User: The target is a Bacteroidota ribosomal-protein-alanine N-acetyltransferase, possibly one domain of it: MNLPPYDKFPEIDSETIILREIQDDDIKDVVEISFYDAMPALTVENAKEMQDRINLDYQNGSSIHWGIANKQTNQIMGTLGYYRGFDHGIGELGCVLKSEFYGKGFMTTAMKLAAEFGINYMVLQK
The starting binder is a nanobody, numbered sequentially: EVQLVESGGGLVQAGGSLRLSCVASGITVSIAFLAWYRQPPGNERDWVATIAGFKIGYADSVKGRFTVSRDNAKNTLYLQMNSLEPEDTATYYCWDNFNRIWGQGTLVTVSS

The predicted pose of the binder on its target:
């Protein structure tokens, strides 16, 4: 398997979205969809702490998380990633969108891109 | 206007069960990011459980004893609490993460 961390954070794009690294200046825009181990962030500081924990998990090889950004505006619309390790070649994929972006195919597109990355690049069994 | 109204709290003996309800208006529960929190007397609010899309998660202290669920037709979030312990005594709050709104809370007291 080819697991995180990588030399360069892998961006993945399509016609409508780009999966990219979440930056510090994105945090204020993603508080409402920020969580760690299902616990939601109540404040921007909670969201920053959760993102720091996620970044550490990435460096330890146990997760990779993307921001789901609009390709034209670079606006974060949601988050998506593998989190909970890759034991036995299995990755757990989770996705959440901000409510205003529901029903437009963004979640389906993002899930397909991340699943293909997991199978083809990370060489996960599932 | 988004509103969350909790109910179902009360006094119960240790080992007992309660089901809490959170009735929502102004949002659609089936697509919402909802959570239960609890505030023990004199303490901070602690996370209990989340339901968001197909994701469900629990705090370690309640895993196996509490179950979060929803009834989309009634636009209601539930918390089934089994095997209650005195340490579960708290005011329980429903939280809408997207709108950043708390309900008013419902008091659960577990006696020994």
């Amino acid at each position: 398997m080819n697991l995180p961390p990588y030399d360069k954070f892998p961006e993945i794009d399509s016609e409508t979205i780009i999966l990219r690294e979440i930056q510090d200046d994105d945090i204020k825009d993603v508080v409402e969809i920020s969580f760690y181990d299902a616990m939601p962030a109540l404040t921007v500081e909670n969201a920053k702490e959760m993102q720091d924990r996620i970044n550490l998990d990435y460096q330890n090889g146990s997760s990779i998380h993307w921001g789901i950004a609009n390709k034209q505006t670079n606006q974060i619309m949601g988050t998506l990633g593998y989190y909970r390790g890759f034991d036995h070649g299995i990755g757990e994929l989770g996705c959440v969108l901000k409510s205003e972006f529901y029903g437009k195919g963004f979640m389906t597109t993002a899930m397909k891109l991340a699943a293909e990355f997991g199978i083809n690049y990370m060489v996960l069994q599932k | 206007e988004v509103q969350l109204v909790e109910s179902g709290g009360g006094l119960v003996q240790a080992g007992g069960s309660l089901r809490l309800s959170c009735v929502a208006s102004g949002i659609t529960v089936s697509i919402a990011f909802l959570a239960w929190y609890r505030q023990p007397p004199g303490n901070e609010r602690d996370w209990v459980a989340t339901i968001a899309g197909f994701k469900i998660g629990y705090a370690d202290s309640v895993k196996g004893r509490f179950t979060v669920s929803r009834d989309n037709a009634k636009n209601t979030l539930y918390l089934q609490m089994n095997s209650l312990e005195p340490e579960d005594t708290a005011t329980y709050y429903c939280w809408d993460n997207f709108n950043r709104i708390w309900g008013q809370g419902t008091l659960v007291t577990v006696s020994s």
How does it sit?

Reply: Its CDRs and framework residues Tyr37, Trp47 and Trp102 meet the target loop from Glu32 to Leu42, while CDR2 also reaches target Tyr83 and Glu92. All structures and binding effects here are computed, not measured. Each round mutates the best design so far, the reference.

User: Does Asn97Met in CDR3 tend to improve or spoil binding?

Reply: It is predicted to spoil it. Asn97 hydrogen-bonds to the backbone of target Glu32, which methionine's side chain cannot replicate. The mutant has no reliable pose, so that explanation is tentative.

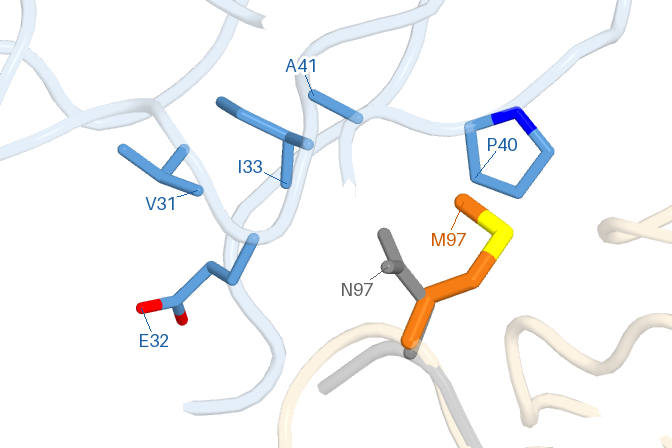
Asn97Met, overlaid on the earlier pose near target Glu32 and Pro40, with the old side chain gray, the new orange and the target blue. Only one of the repeated predictions is pictured each time, with dashes for its possible hydrogen bonds; only those that persist from model to model count as bonds in the text.

User: Would Gly53Met in CDR2 hurt binding?

Reply: No, it should help, by prediction, and it becomes the reference. Neither residue touches the target consistently, though binder Lys55 now rests against target Ala38. The benefit may be indirect, through the loop's shape.

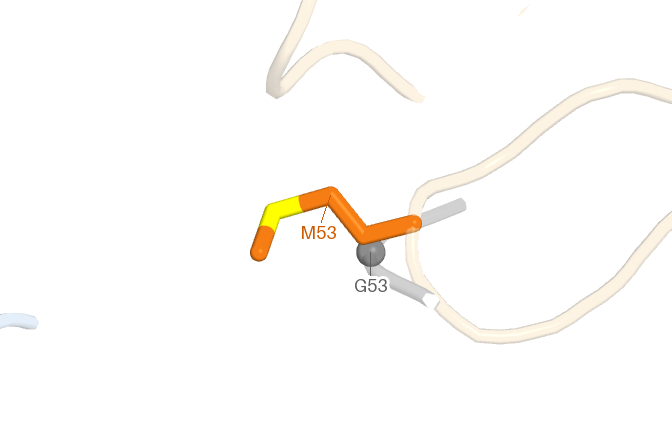
Gly53Met, with no target residue near enough to draw.

User: Is Phe54Val, next door, tolerated without loss of affinity?

Reply: No, predicted affinity drops. Phe54 lies against target Val96, and valine may be too short to replace the ring, though its placement is uncertain.

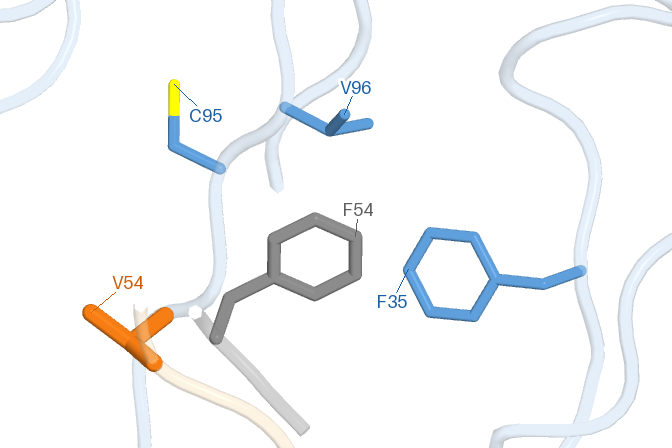
Phe54Val with target Phe35, Cys95 and Val96.

User: Does Phe33Tyr in CDR1 make this a weaker binder?

Reply: Yes, much weaker in the model. Phe33 nestles against target Phe35 and Pro40, where an added hydroxyl may be crowded or lack a partner. No dependable pose emerges to confirm that.

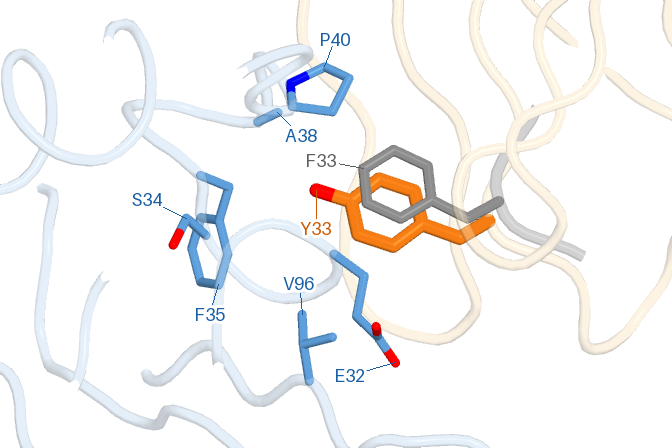
Phe33Tyr with target Phe35, Pro40 and Val96.

User: Is Gly57Ser in CDR2 affinity-enhancing, affinity-reducing or neutral?

Reply: Strongly affinity-reducing, as computed. Gly57 only grazes target Ala38, and the mutant's pose is unresolved. Perhaps the spot needs glycine's small size or backbone freedom.

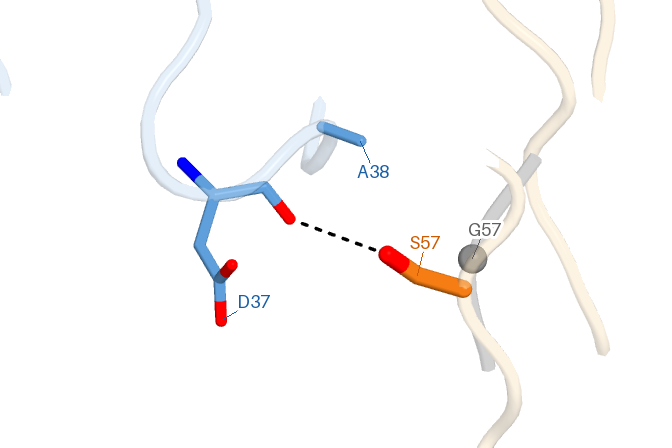
Gly57Ser with target Asp37 and Ala38.

User: Does Lys55Leu in CDR2 improve or spoil binding?

Reply: It greatly improves predicted binding and is carried forward. Lysine touches target Ala38 but sits near the like charge of target Arg84. Leucine settles among target Phe35, Ala38, Tyr83 and Val96, probably trading repulsion for hydrophobic packing. Binder Met53 also reaches target Met107, and binder Phe54 gains a backbone-to-backbone hydrogen bond with target Cys95.

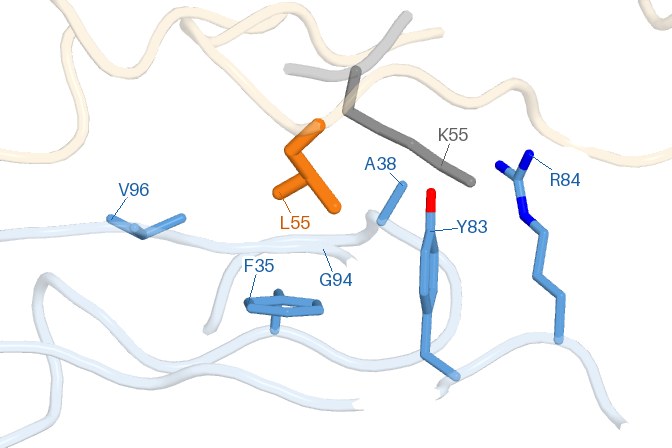
Lys55Leu with target Phe35, Ala38, Tyr83, Arg84 and Val96.

User: Would Ile56Glu in CDR2, together with Asn97Ser, hurt?

Reply: No, the pair is expected to help, and both are kept. Glu56 retains isoleucine's backbone hydrogen bond to target Arg84, whose charge may suit it, though no salt bridge appears. Ser97 merely brushes target Glu32 and Pro40, where asparagine made a hydrogen bond and packed. Neither mutation can be credited alone.

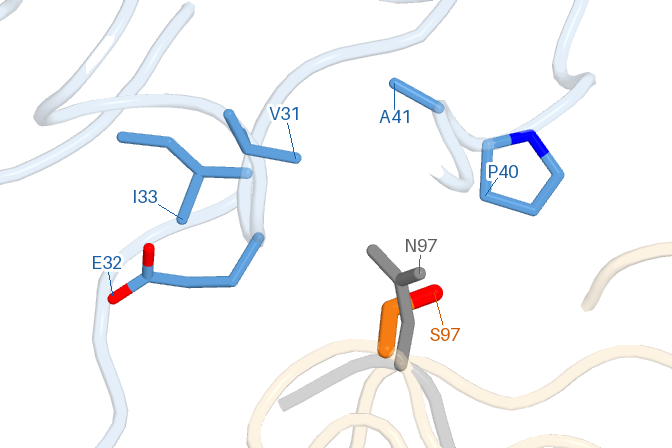
Asn97Ser with target Glu32, Ile33 and Pro40.

User: Is Phe54Tyr tolerated?

Reply: Yes, with predicted affinity about unchanged, so the reference stands. Both residues bond through their backbone to target Cys95 and lie against target Cys95, Met107 and Met111. Given the valine result, the ring seems to be what counts.

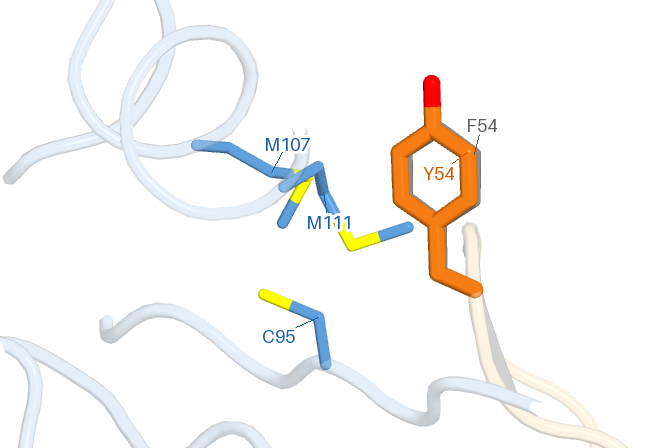
Phe54Tyr with target Cys95, Met107 and Met111.

User: Does Ala35Ile in CDR1 weaken the binder?

Reply: Yes, it is modelled as weaker. Both residues touch target Pro40, and binder Arg100 even gains contacts with target Ala41 and Leu42. The contacts don't explain the loss, though crowding is possible.

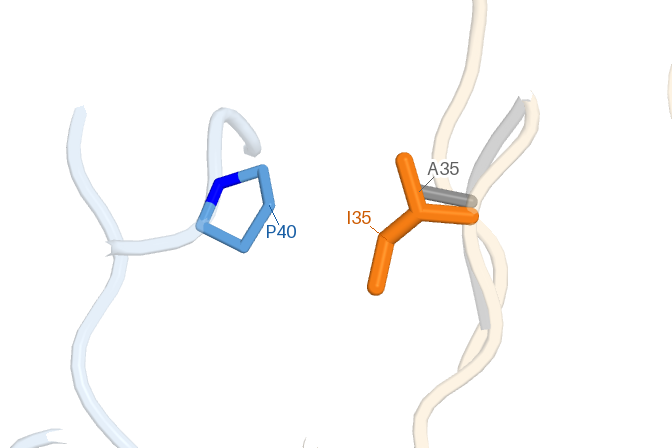
Ala35Ile with target Pro40.

User: How would you classify Leu55Phe?

Reply: Affinity-reducing, by prediction. The ring keeps target Phe35 and Ala38 but exchanges target Tyr83 for Gly94 and Val96. Binder Phe54 loses its backbone bond to target Cys95, suggesting that the extra bulk displaces CDR2.

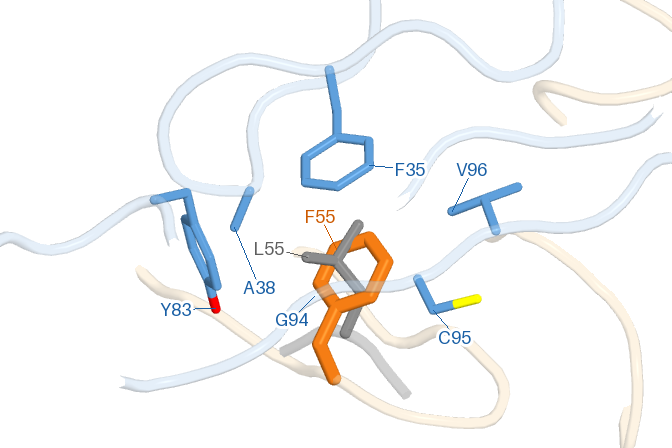
Leu55Phe with target Phe35, Ala38, Tyr83, Gly94 and Val96.

User: Does Phe98Gln in CDR3 improve or spoil binding?

Reply: It improves computed binding, giving a new reference. Phenylalanine leans on target Val96, Leu97 and Ser99, whereas glutamine hydrogen-bonds to the backbone of target Leu97. A polar partner for that backbone seems worth more than the ring's packing.

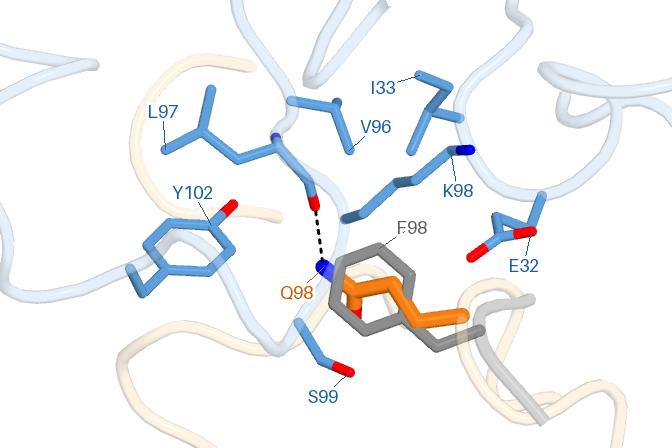
Phe98Gln with target Val96, Leu97 and Ser99.

User: Would Phe33Asn hurt?

Reply: Yes, it is predicted to hurt badly. Phe33 now touches target Glu32, Ile33, Pro40 and Val96. Asparagine keeps Val96, meets target Phe35 and hydrogen-bonds to target Tyr102 and the Leu97 backbone, but binder Ala35 leaves target Pro40. The new bonds apparently cannot make up for the ring.

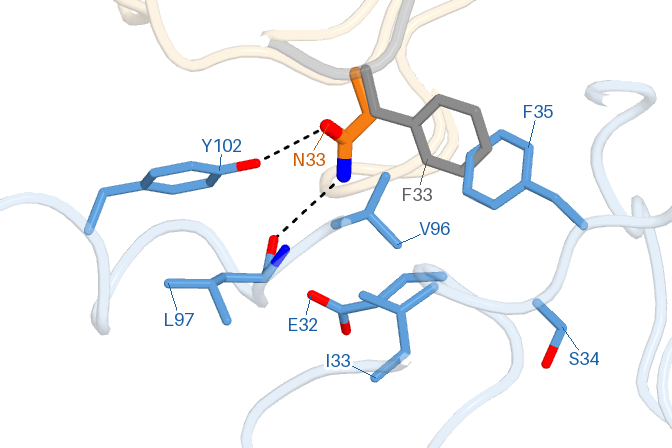
Phe33Asn with target Phe35, Val96, Leu97 and Tyr102.

User: Is Leu55Phe tolerated with Gln98 in place?

Reply: No, modelled affinity falls again. The ring keeps leucine's partners and adds target Val96, but backbone bonds from binder Phe54 to target Cys95 and binder Glu56 to target Tyr83 disappear. Extra packing seems to cost CDR2 its alignment.

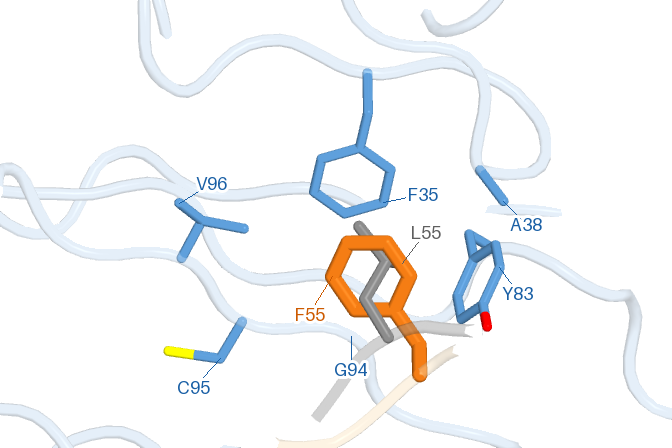
Leu55Phe with target Phe35, Tyr83, Cys95 and Val96.

User: Does Thr50Ser in CDR2 make it weaker?

Reply: Not weaker, just about equivalent in prediction, so Thr50 stays. Both touch target Ala38 and hydrogen-bond to its backbone, suggesting that threonine's methyl is dispensable.

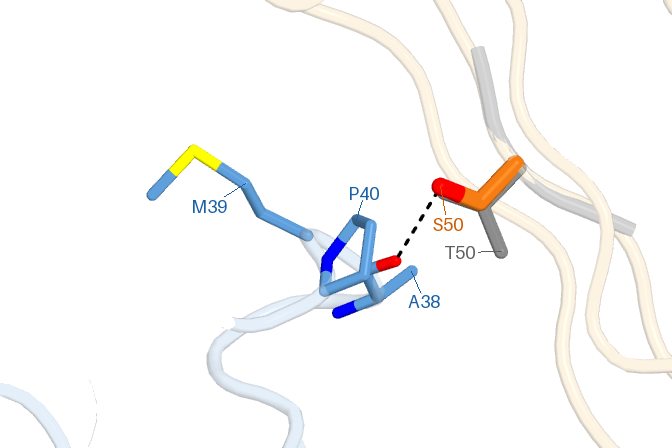
Thr50Ser with target Ala38, Met39 and Pro40.

User: Is Phe33Ala enhancing, reducing or neutral?

Reply: It is expected to reduce affinity. Alanine gives up the ring's packing and only skims target Phe35 and Val96, while binder Ala35 loses target Pro40. A methyl probably leaves this space underfilled.

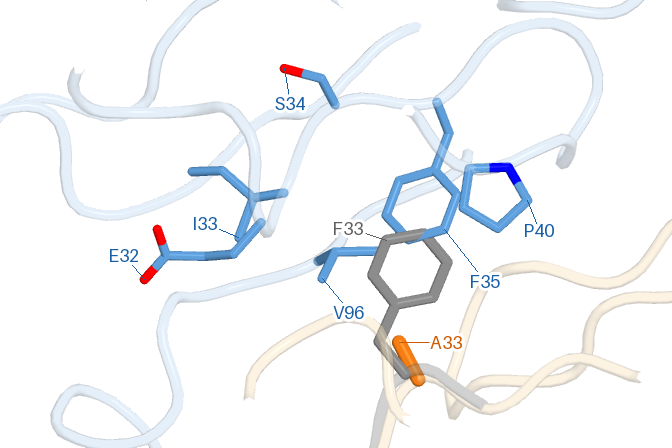
Phe33Ala with target Phe35, Pro40 and Val96.

User: Does Phe33Gly improve or spoil binding?

Reply: It spoils predicted binding severely. With the ring gone, glycine makes only a glancing contact with target Tyr102, and binder Ala35 again loses target Pro40. Since tyrosine, asparagine and alanine also fare worse, the site seems to need both phenylalanine's size and its nonpolar character.

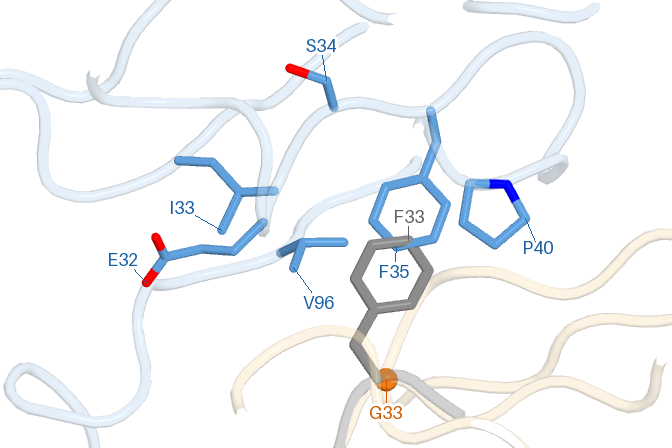
Phe33Gly with target Glu32, Ile33, Pro40 and Val96.

User: Which design is best overall?

Reply: The one carrying Gly53Met, Lys55Leu, Ile56Glu, Asn97Ser and Phe98Gln. It is predicted to bind far better than the start, with a confidently modelled interface.

Its sequence is: EVQLVESGGGLVQAGGSLRLSCVASGITVSIAFLAWYRQPPGNERDWVATIAMFLEGYADSVKGRFTVSRDNAKNTLYLQMNSLEPEDTATYYCWDSQNRIWGQGTLVTVSS

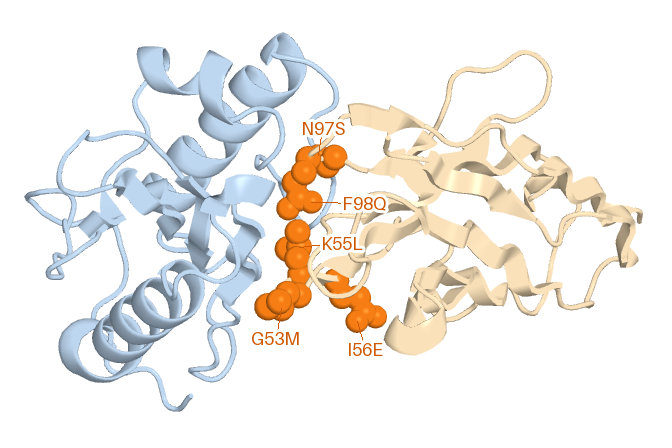
The final complex, target pale blue and binder pale orange, with side chains that differ from the start as orange spheres.

User: What does this target want from a binder?

Reply: The predictions favor closely fitted hydrophobic side chains: Phe33 against target Pro40 and Val96, Leu55 among target Phe35, Ala38 and Tyr83, and an aromatic ring at binder position 54 against target Met107 and Met111, with Met53 alongside. Binder Tyr37, Trp47, Trp95 and Trp102 cover the target stretch from Ala38 to Leu42, though their importance is untested.

They also favor polar partners for the target's backbone: threonine or serine at binder position 50 for target Ala38, and Gln98 for target Leu97. Binder Ser97 bonds to target Glu32's backbone in the final model, but is supported only jointly with Glu56.

On the binder, they argue against replacing Phe33, enlarging Ala35 or Gly57, valine at 54, methionine at 97, and either lysine or phenylalanine at 55. Added contacts appear not to pay when they cost CDR2 its backbone bonds to target Cys95 and Tyr83.